Client: Which surface of the target, a DUF3903 domain-containing protein, does this minibinder cover?

Target: MISNYVVECVFCEENRKARQAIVTVPATTQLLAIEKVRAECKRRFGKTVLLQTEIKEKIVFEQKESRP

Starting binder: GDEEEEVNESEVLRGPLWIVLDVVRSPNGITVYMYFEYNGSREPVTADISPEEAERFVERQINRVLRGLSRRVRRRLIRLVKRLLRRKLRELQ

This is the structural model for those sequences.
């Protein structure tokens, strides 16, 4: 089952102050979500160090049953 | 073709959604920098505002930029970004 994982991350580019982001990724597991965030951080910011990650929320697919 | 569940709205993102938030002190109060990226769309946002306006500003930008996402997803993001904002404001004091 794929869910939206909302991850707060703190990352630091070389010789720069730490930056903070809320990154939401689709993933099947919490571990995979963290790995996706790490990969995205490295790809977008180059030589960065991911200092901290924390799963803040998991948003699950809405079920068929709607409110009355 | 295969049948799709038409009633089901997919809230699963098509890829990573980035919200970067930076806050710095300015002569008039604070400068809030936001950067949104989703599905190839990139939107930087900058405002010089008072600290009292910051939460409403952040909420407004999330609702505007991410209006294509469900209200449920936006409300959760707003809550989390506001918490991050409040932490950053405390660090400026």
């Amino acid at each position: 089952m794929i869910s939206n994982y909302v991850v707060e991350c703190v990352f630091c580019e070389e010789n720069r102050k730490a930056r903070q982001a809320i990154v939401t990724v689709p993933a099947t597991t919490q571990l995979l979500a963290i790995e996706k965030v790490r990969a995205e951080c490295k790809r977008r910011f180059g030589k960065t160090v991911l200092l901290q990650t924390e799963i803040k929320e998991k948003i699950v697919f809405e079920q068929k049953e709607s409110r009355p | 073709g295969d049948e799709e569940e038409e009633v089901n709205e997919s809230e699963v993102l098509r890829g990573p959604l980035w919200i970067v938030l930076d806050v710095v002190r300015s002569p008039n109060g604070i400068t809030v920098y936001m950067y949104f990226e989703y599905n190839g769309s990139r939107e930087p946002v900058t405002a010089d505002i008072s600290p009292e306006e910051a939460e409403r500003f952040v909420e407004r930008q999330i609702n505007r930029v991410l209006r294509g996402l469900s209200r449920r997803v936006r409300r959760r993001l707003i809550r989390l970004v506001k918490r991050l904002l409040r932490r950053k404001l405390r660090e400026l004091q």

Consultant: Mostly its strands and a neighbouring helix. The binder's first strand pairs with the target's around Ile22 and Thr24, while its second helix lies across the target's Val6, Lys56 and Ile59. All structures and outcomes here are computed rather than measured, so real binding may differ.

Client: The binder's loop residue Glu11 makes a backbone hydrogen bond to target Asn4, and its strand residue Trp18 nestles among target Ala21, Val23, Glu40, Cys41, Arg44 and Phe45. If I introduce Glu11→His/Trp18→Arg, does predicted binding go down?

Consultant: Yes, it drops sharply, and no reliable bound arrangement emerges. Arginine probably suits that largely nonpolar pocket poorly, though His11 may share the blame.

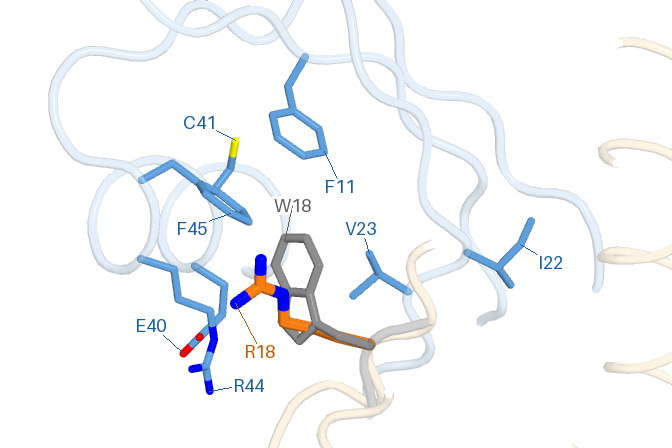
Trp18→Arg laid onto the earlier pose near target Val23, Arg44 and Phe45, with the old side chain gray, the new orange and target residues blue. The close-ups each come from a single predicted structure, whose polar contacts are dashed; the text goes by what most predictions agree on, which may be fewer bonds.

Client: Binder Asn8, in a loop, has no stable partner, and Val20, on the first strand, grazes target Arg19, Gln20 and Ala21. Say we engineer in Asn8→Glu/Val20→Glu. Predicted gain, loss, or no real change?

Consultant: Gain, and this becomes the running best. Glu20 rests on target Ala21 and forms a salt bridge with Arg19, which binder Asp22 gives up. Glu8 only brushes target Lys64. The new charge pair plausibly helps, but neither mutation is tested alone.

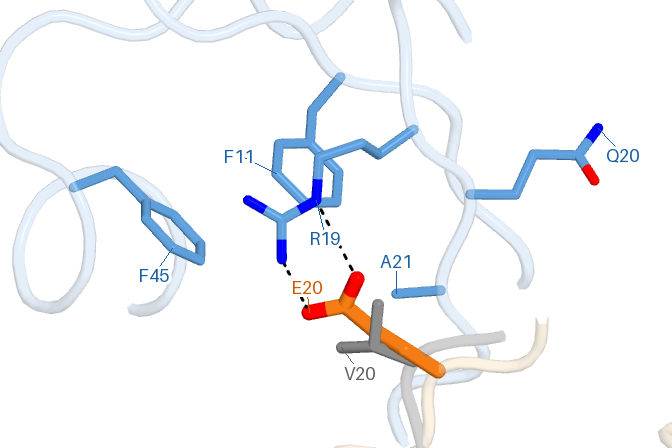
Val20→Glu beside target Arg19, Gln20 and Ala21.

Client: Would the binder be expected to bind better or worse after Glu8→Leu/Arg76→Phe? Glu8 has that faint contact, and Arg76, on the second helix, leans on target Ile59.

Consultant: Worse, apparently. Leu8 finds no partner, while Phe76 lies against target Glu57 and Ile59. Both mutations remove a charge near an opposite one on the target, so either could be responsible.

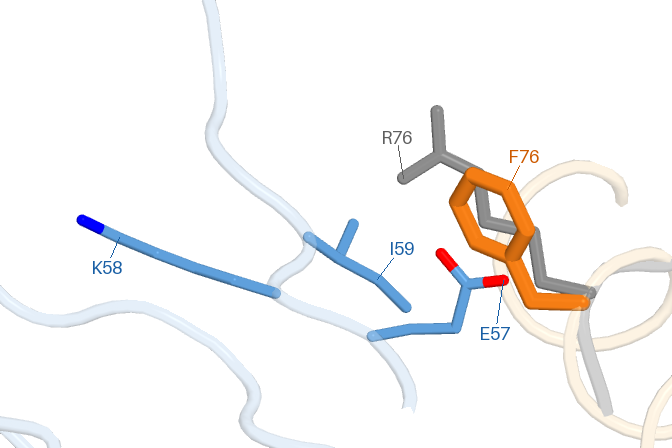
Arg76→Phe near target Glu57 and Ile59.

Client: The binder's loop residue Val12 touches target Phe61, and its helical Arg72 has no lasting contact. Claim: the Val12→Leu/Arg72→Leu variant and the running best are predicted to bind about equally. True or false?

Consultant: True. Leu12 adds target Ile2 and Ser3, and Leu72 reaches Ile59, yet the extra nonpolar contact brings no evident benefit.

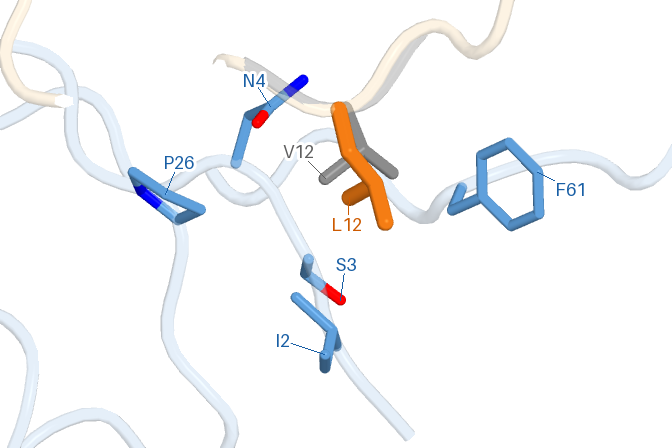
Val12→Leu near target Ile2, Ser3 and Phe61.

Client: Binder Trp18 fills its pocket, now including target Phe11, and helical Leu80 sits on target Val6, Lys56 and Glu57. What is the predicted net effect of Trp18→Ala/Leu80→Tyr?

Consultant: A large net loss. Ala18 scarcely reaches the target, while Tyr80 keeps leucine's neighbours and hydrogen-bonds to Glu57. The emptied pocket is the likelier cause, although the mutations come together.

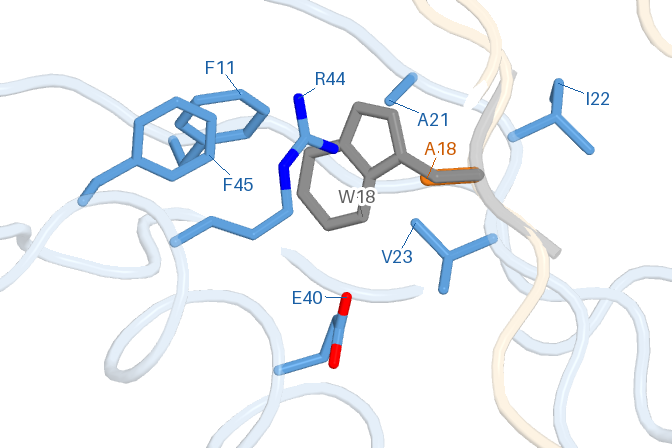
Trp18→Ala facing target Val23, Arg44 and Phe45.

Client: The binder's loop residue Leu13 lies against target Thr24 and Pro26, with a backbone hydrogen bond to Asn4. Does Leu13→Pro lower predicted binding?

Consultant: Yes, steeply. Pro13 keeps the hydrogen bond but leaves Thr24 and Pro26, and binder Glu11 loses its bond to Asn4. Proline probably lacks the reach and may distort the loop.

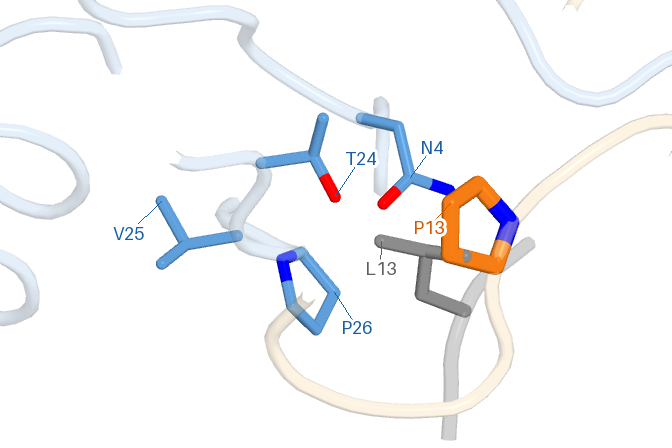
Leu13→Pro near target Asn4, Thr24 and Pro26.

Client: Suppose we make Leu13→Ala/Arg87→Lys, changing that same leucine and a helical arginine salt-bridged to target Glu8. Gain, loss, or no change in the prediction?

Consultant: A large loss. Ala13 only skims target Asn4 and Pro26, binder Glu11 again lets go of Asn4, and Lys87 holds no salt bridge. Alanine seems too short, but the missing bridge could also matter.

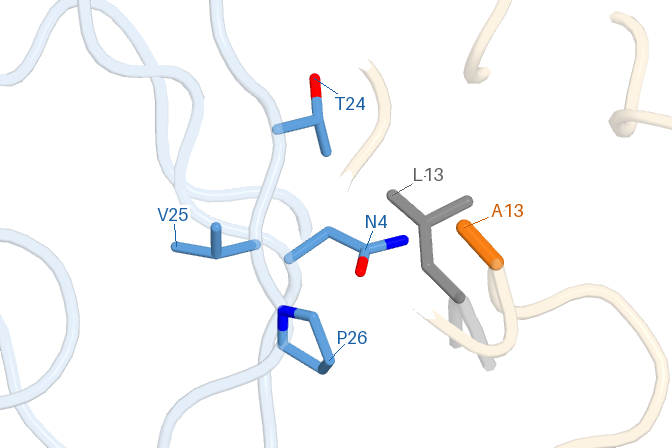
Leu13→Ala near target Asn4, Thr24 and Pro26.

Client: Is modelled binding better or worse after Leu13→Tyr/Arg76→Lys? The old residues cover target Thr24 and Pro26, and Ile59, respectively.

Consultant: Far worse. Tyr13 makes no lasting contact, whereas Lys76 lies along target Glu57 and Ile59. I suspect the ring is too bulky for leucine's place, without excluding a cost from lysine.

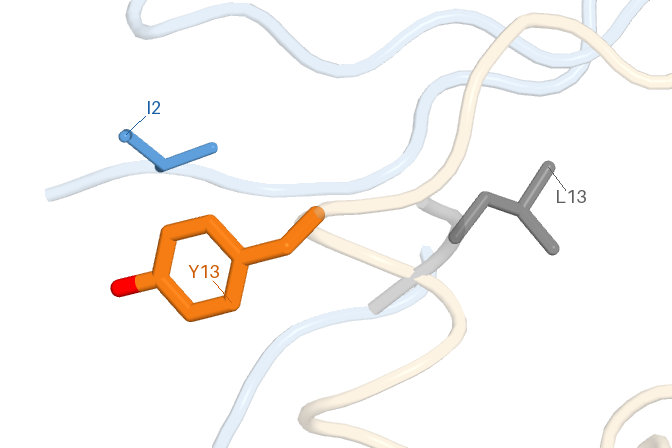
Leu13→Tyr near target Ile2, with the old binder laid onto the new pose.

Client: Binder Glu91, late in the second helix, has no regular partner. True or false: Glu91→Arg leaves predicted binding about equal?

Consultant: True. Arg91 also stays clear of the target, which probably makes the charge reversal unimportant.

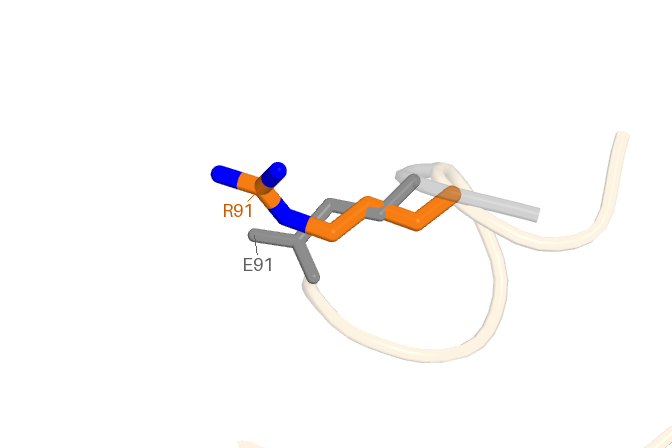
Glu91→Arg, with no target residue close enough to draw.

Client: Leu21, on the binder's first strand, just brushes target Gln20. What net effect is computed for Leu21→Gly?

Consultant: No net effect. Gly21 loses that touch, suggesting the side chain contributes little to the interface.

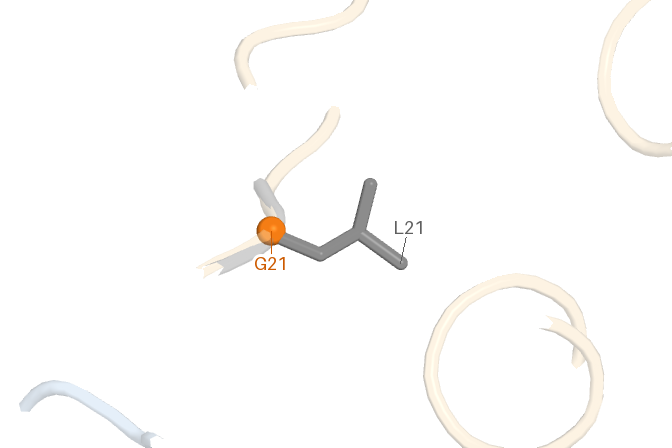
Leu21→Gly, with no target residue close enough to draw.

Client: The binder's helical Arg79 forms a salt bridge with target Glu57. If I introduce Arg79→Lys, does expected binding fall?

Consultant: No, it holds steady. Lys79 does not maintain the bridge, so that pairing appears dispensable.

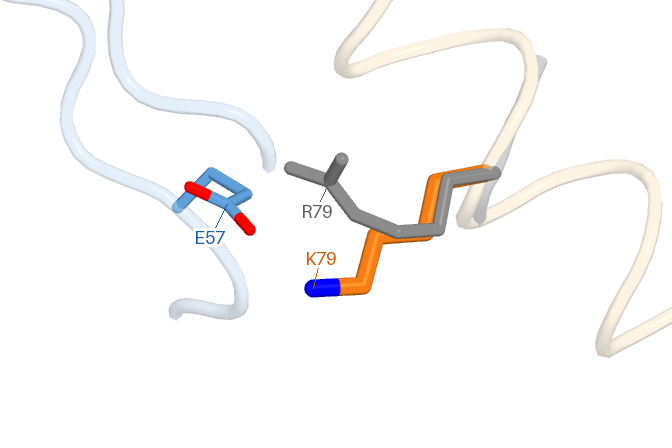
Arg79→Lys near target Glu57.

Client: Say we build Leu13→Val/Arg76→Tyr, again replacing the binder's contacts with Thr24, Pro26 and Ile59. Predicted gain, loss, or neither?

Consultant: A large loss. Val13 shifts to target Asn4 and Phe61, and binder Glu11 loses its hydrogen bond. Tyr76 touches target Val6, Glu57 and Ile59 and bonds to the Lys56 backbone. Leaving Thr24 and Pro26 is common to every replacement of Leu13 so far, making it the likelier cause.

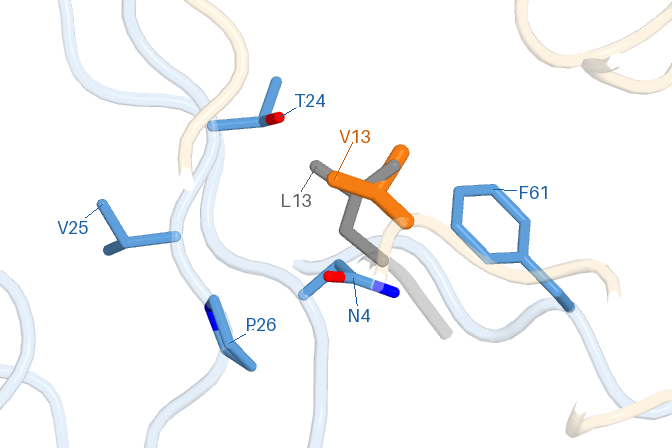
Leu13→Val among target Asn4, Thr24, Pro26 and Phe61.

Client: Binder Ile19 pairs with target Ile22, backbone to backbone. Would Ile19→Leu be predicted to bind better or worse?

Consultant: Neither, it should be similar. Leu19 preserves the pairing, presumably because main-chain bonds tolerate such a modest swap.

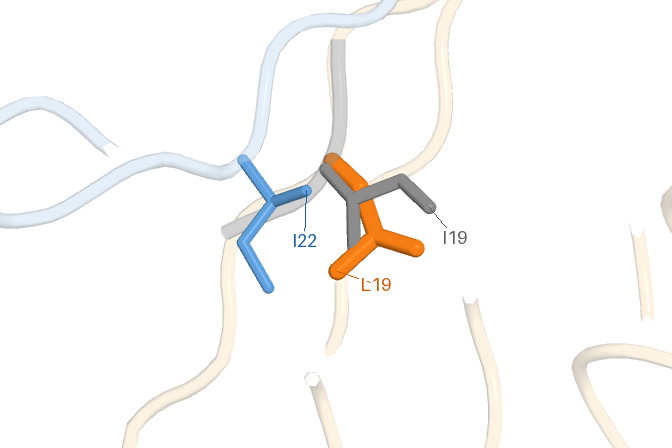
Ile19→Leu beside target Ile22.

Client: Binder Leu80 still rests on target Val6, Lys56 and Glu57. Claim: the Leu80→His variant and the running best bind about equally in the prediction. True or false?

Consultant: False; it is predicted to bind better and becomes the running best. His80 keeps those neighbours and hydrogen-bonds to Glu57, although binder Val73 and Leu77 lose contact. A polar ring plausibly suits this partly charged patch. Tyr80 makes the same bond, but losing Trp18 may mask any benefit there.

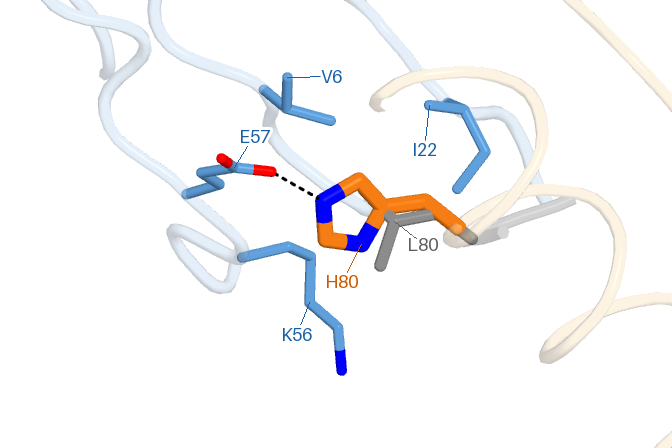
Leu80→His among target Val6, Lys56 and Glu57.

Client: Neither Gly1, at the binder's tip, nor Pro51, in its first helix, engages the target. What is the expected net effect of Gly1→Asn/Pro51→Val?

Consultant: Essentially none. Both replacements remain away from the interface.

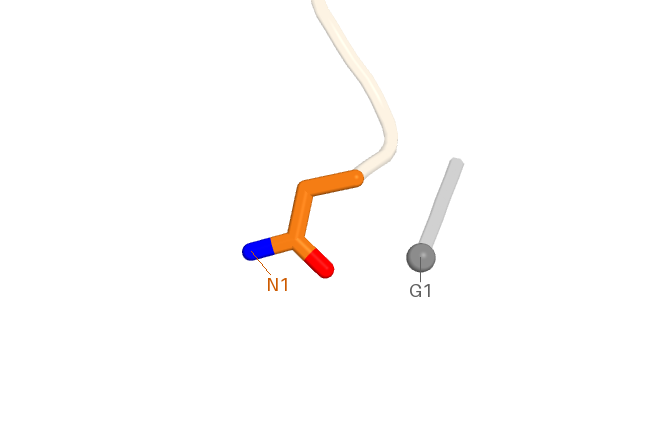
Gly1→Asn, with the old binder laid onto the new pose and no target residue close enough to draw.

Client: Binder Glu91 still has no partner. With His80 present, does Glu91→Arg reduce predicted binding?

Consultant: No, it stays level. Arg91 again finds nothing to pair with.

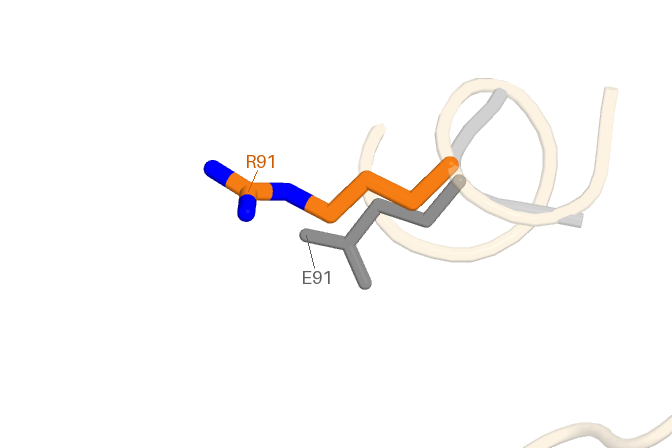
Glu91→Arg, with no target residue near enough to show.

Client: Binder Val12 touches target Phe61, and Leu13 now covers Asn4, Thr24 and Pro26. Say we engineer Val12→Gln/Leu13→Pro. Gain, loss, or no real change in modelled binding?

Consultant: A large loss. Both new residues touch target Phe61, but position 13 abandons its former partners and binder Glu11 loses its bond to Asn4. Proline's earlier result makes it the main suspect.

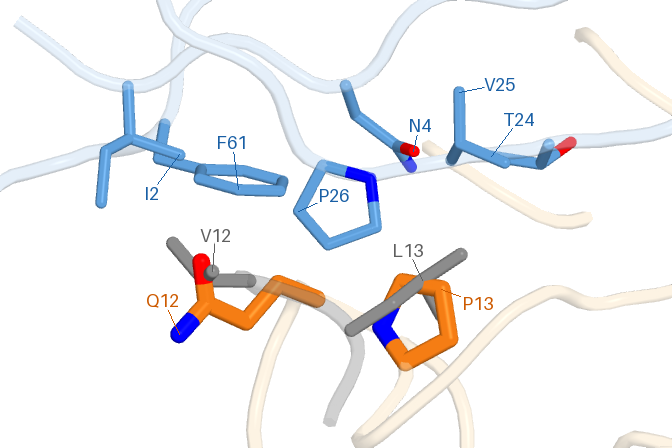
Val12→Gln/Leu13→Pro near target Asn4, Thr24, Pro26 and Phe61.

Client: And Val12→Gln alone, replacing the valine against target Phe61: better or worse in the prediction?

Consultant: Neither. Gln12 keeps Phe61 and adds target Ile2. The position seems tolerant, which points to proline as the cause of the previous round's loss.

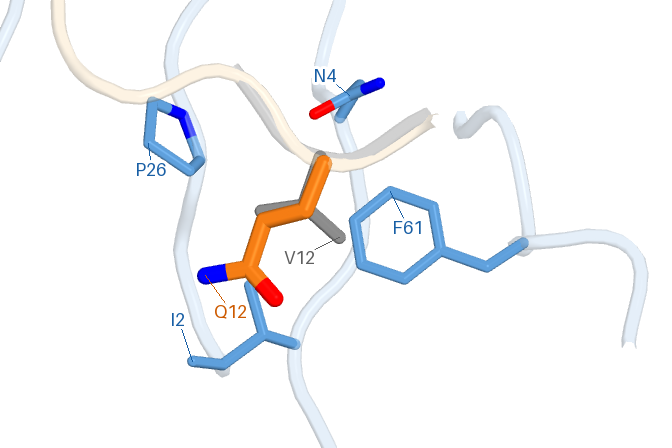
Val12→Gln near target Ile2 and Phe61.

Client: The binder's loop residue Asn39 has no stable target contact. True or false: Asn39→Ala is expected to bind about as well as the running best?

Consultant: True. Ala39 likewise makes no contact, so little changes at the interface.

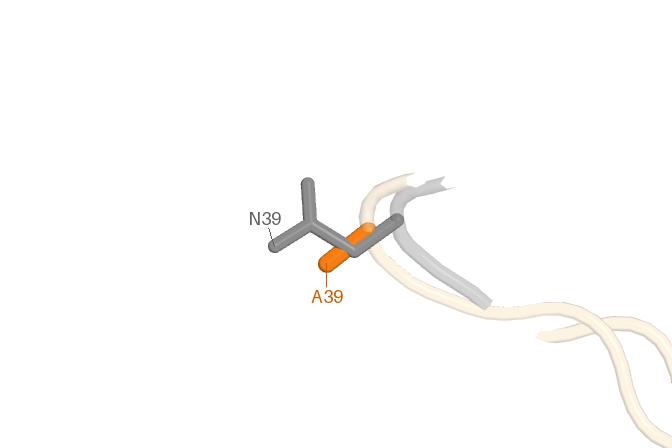
Asn39→Ala, with no target residue close enough to draw.

Client: Which design comes out best overall?

Consultant: The one carrying Asn8→Glu/Val20→Glu/Leu80→His. It is predicted to bind far better than the starting design, with a confidently modelled interface.

Final binder: GDEEEEVEESEVLRGPLWIELDVVRSPNGITVYMYFEYNGSREPVTADISPEEAERFVERQINRVLRGLSRRVRRRLIRHVKRLLRRKLRELQ

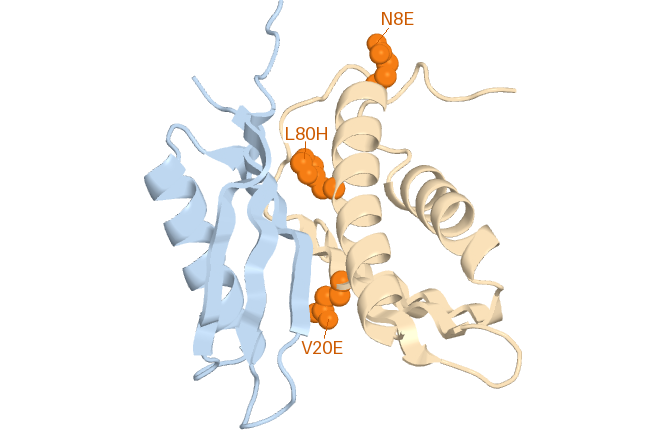
The final complex, with the target pale blue, the binder pale orange and side chains that differ from the start as orange spheres.

Client: So what does this target want from a binder?

Consultant: The predictions favor leucine at binder position 13, against target Asn4, Thr24 and Pro26, and tryptophan at 18, in the pocket lined by Val23, Cys41 and Phe45. Binder residues 17 and 19 hold the strand pairing through their backbones.

Around that core, they favor polar side chains matched to the target's charges: histidine at 80, bonding to Glu57, and probably glutamate at 20, facing Arg19. Binder Arg76 and Arg87, which bridge to target Glu57 and Glu8 in the final design, are sensible to keep, though neither is tested alone.

Avoid proline at 13, and distrust smaller or bulkier residues there, or a small or charged one at 18. Extra nonpolar contact at 12 and 72, or mutations away from the interface, bring no predicted gain.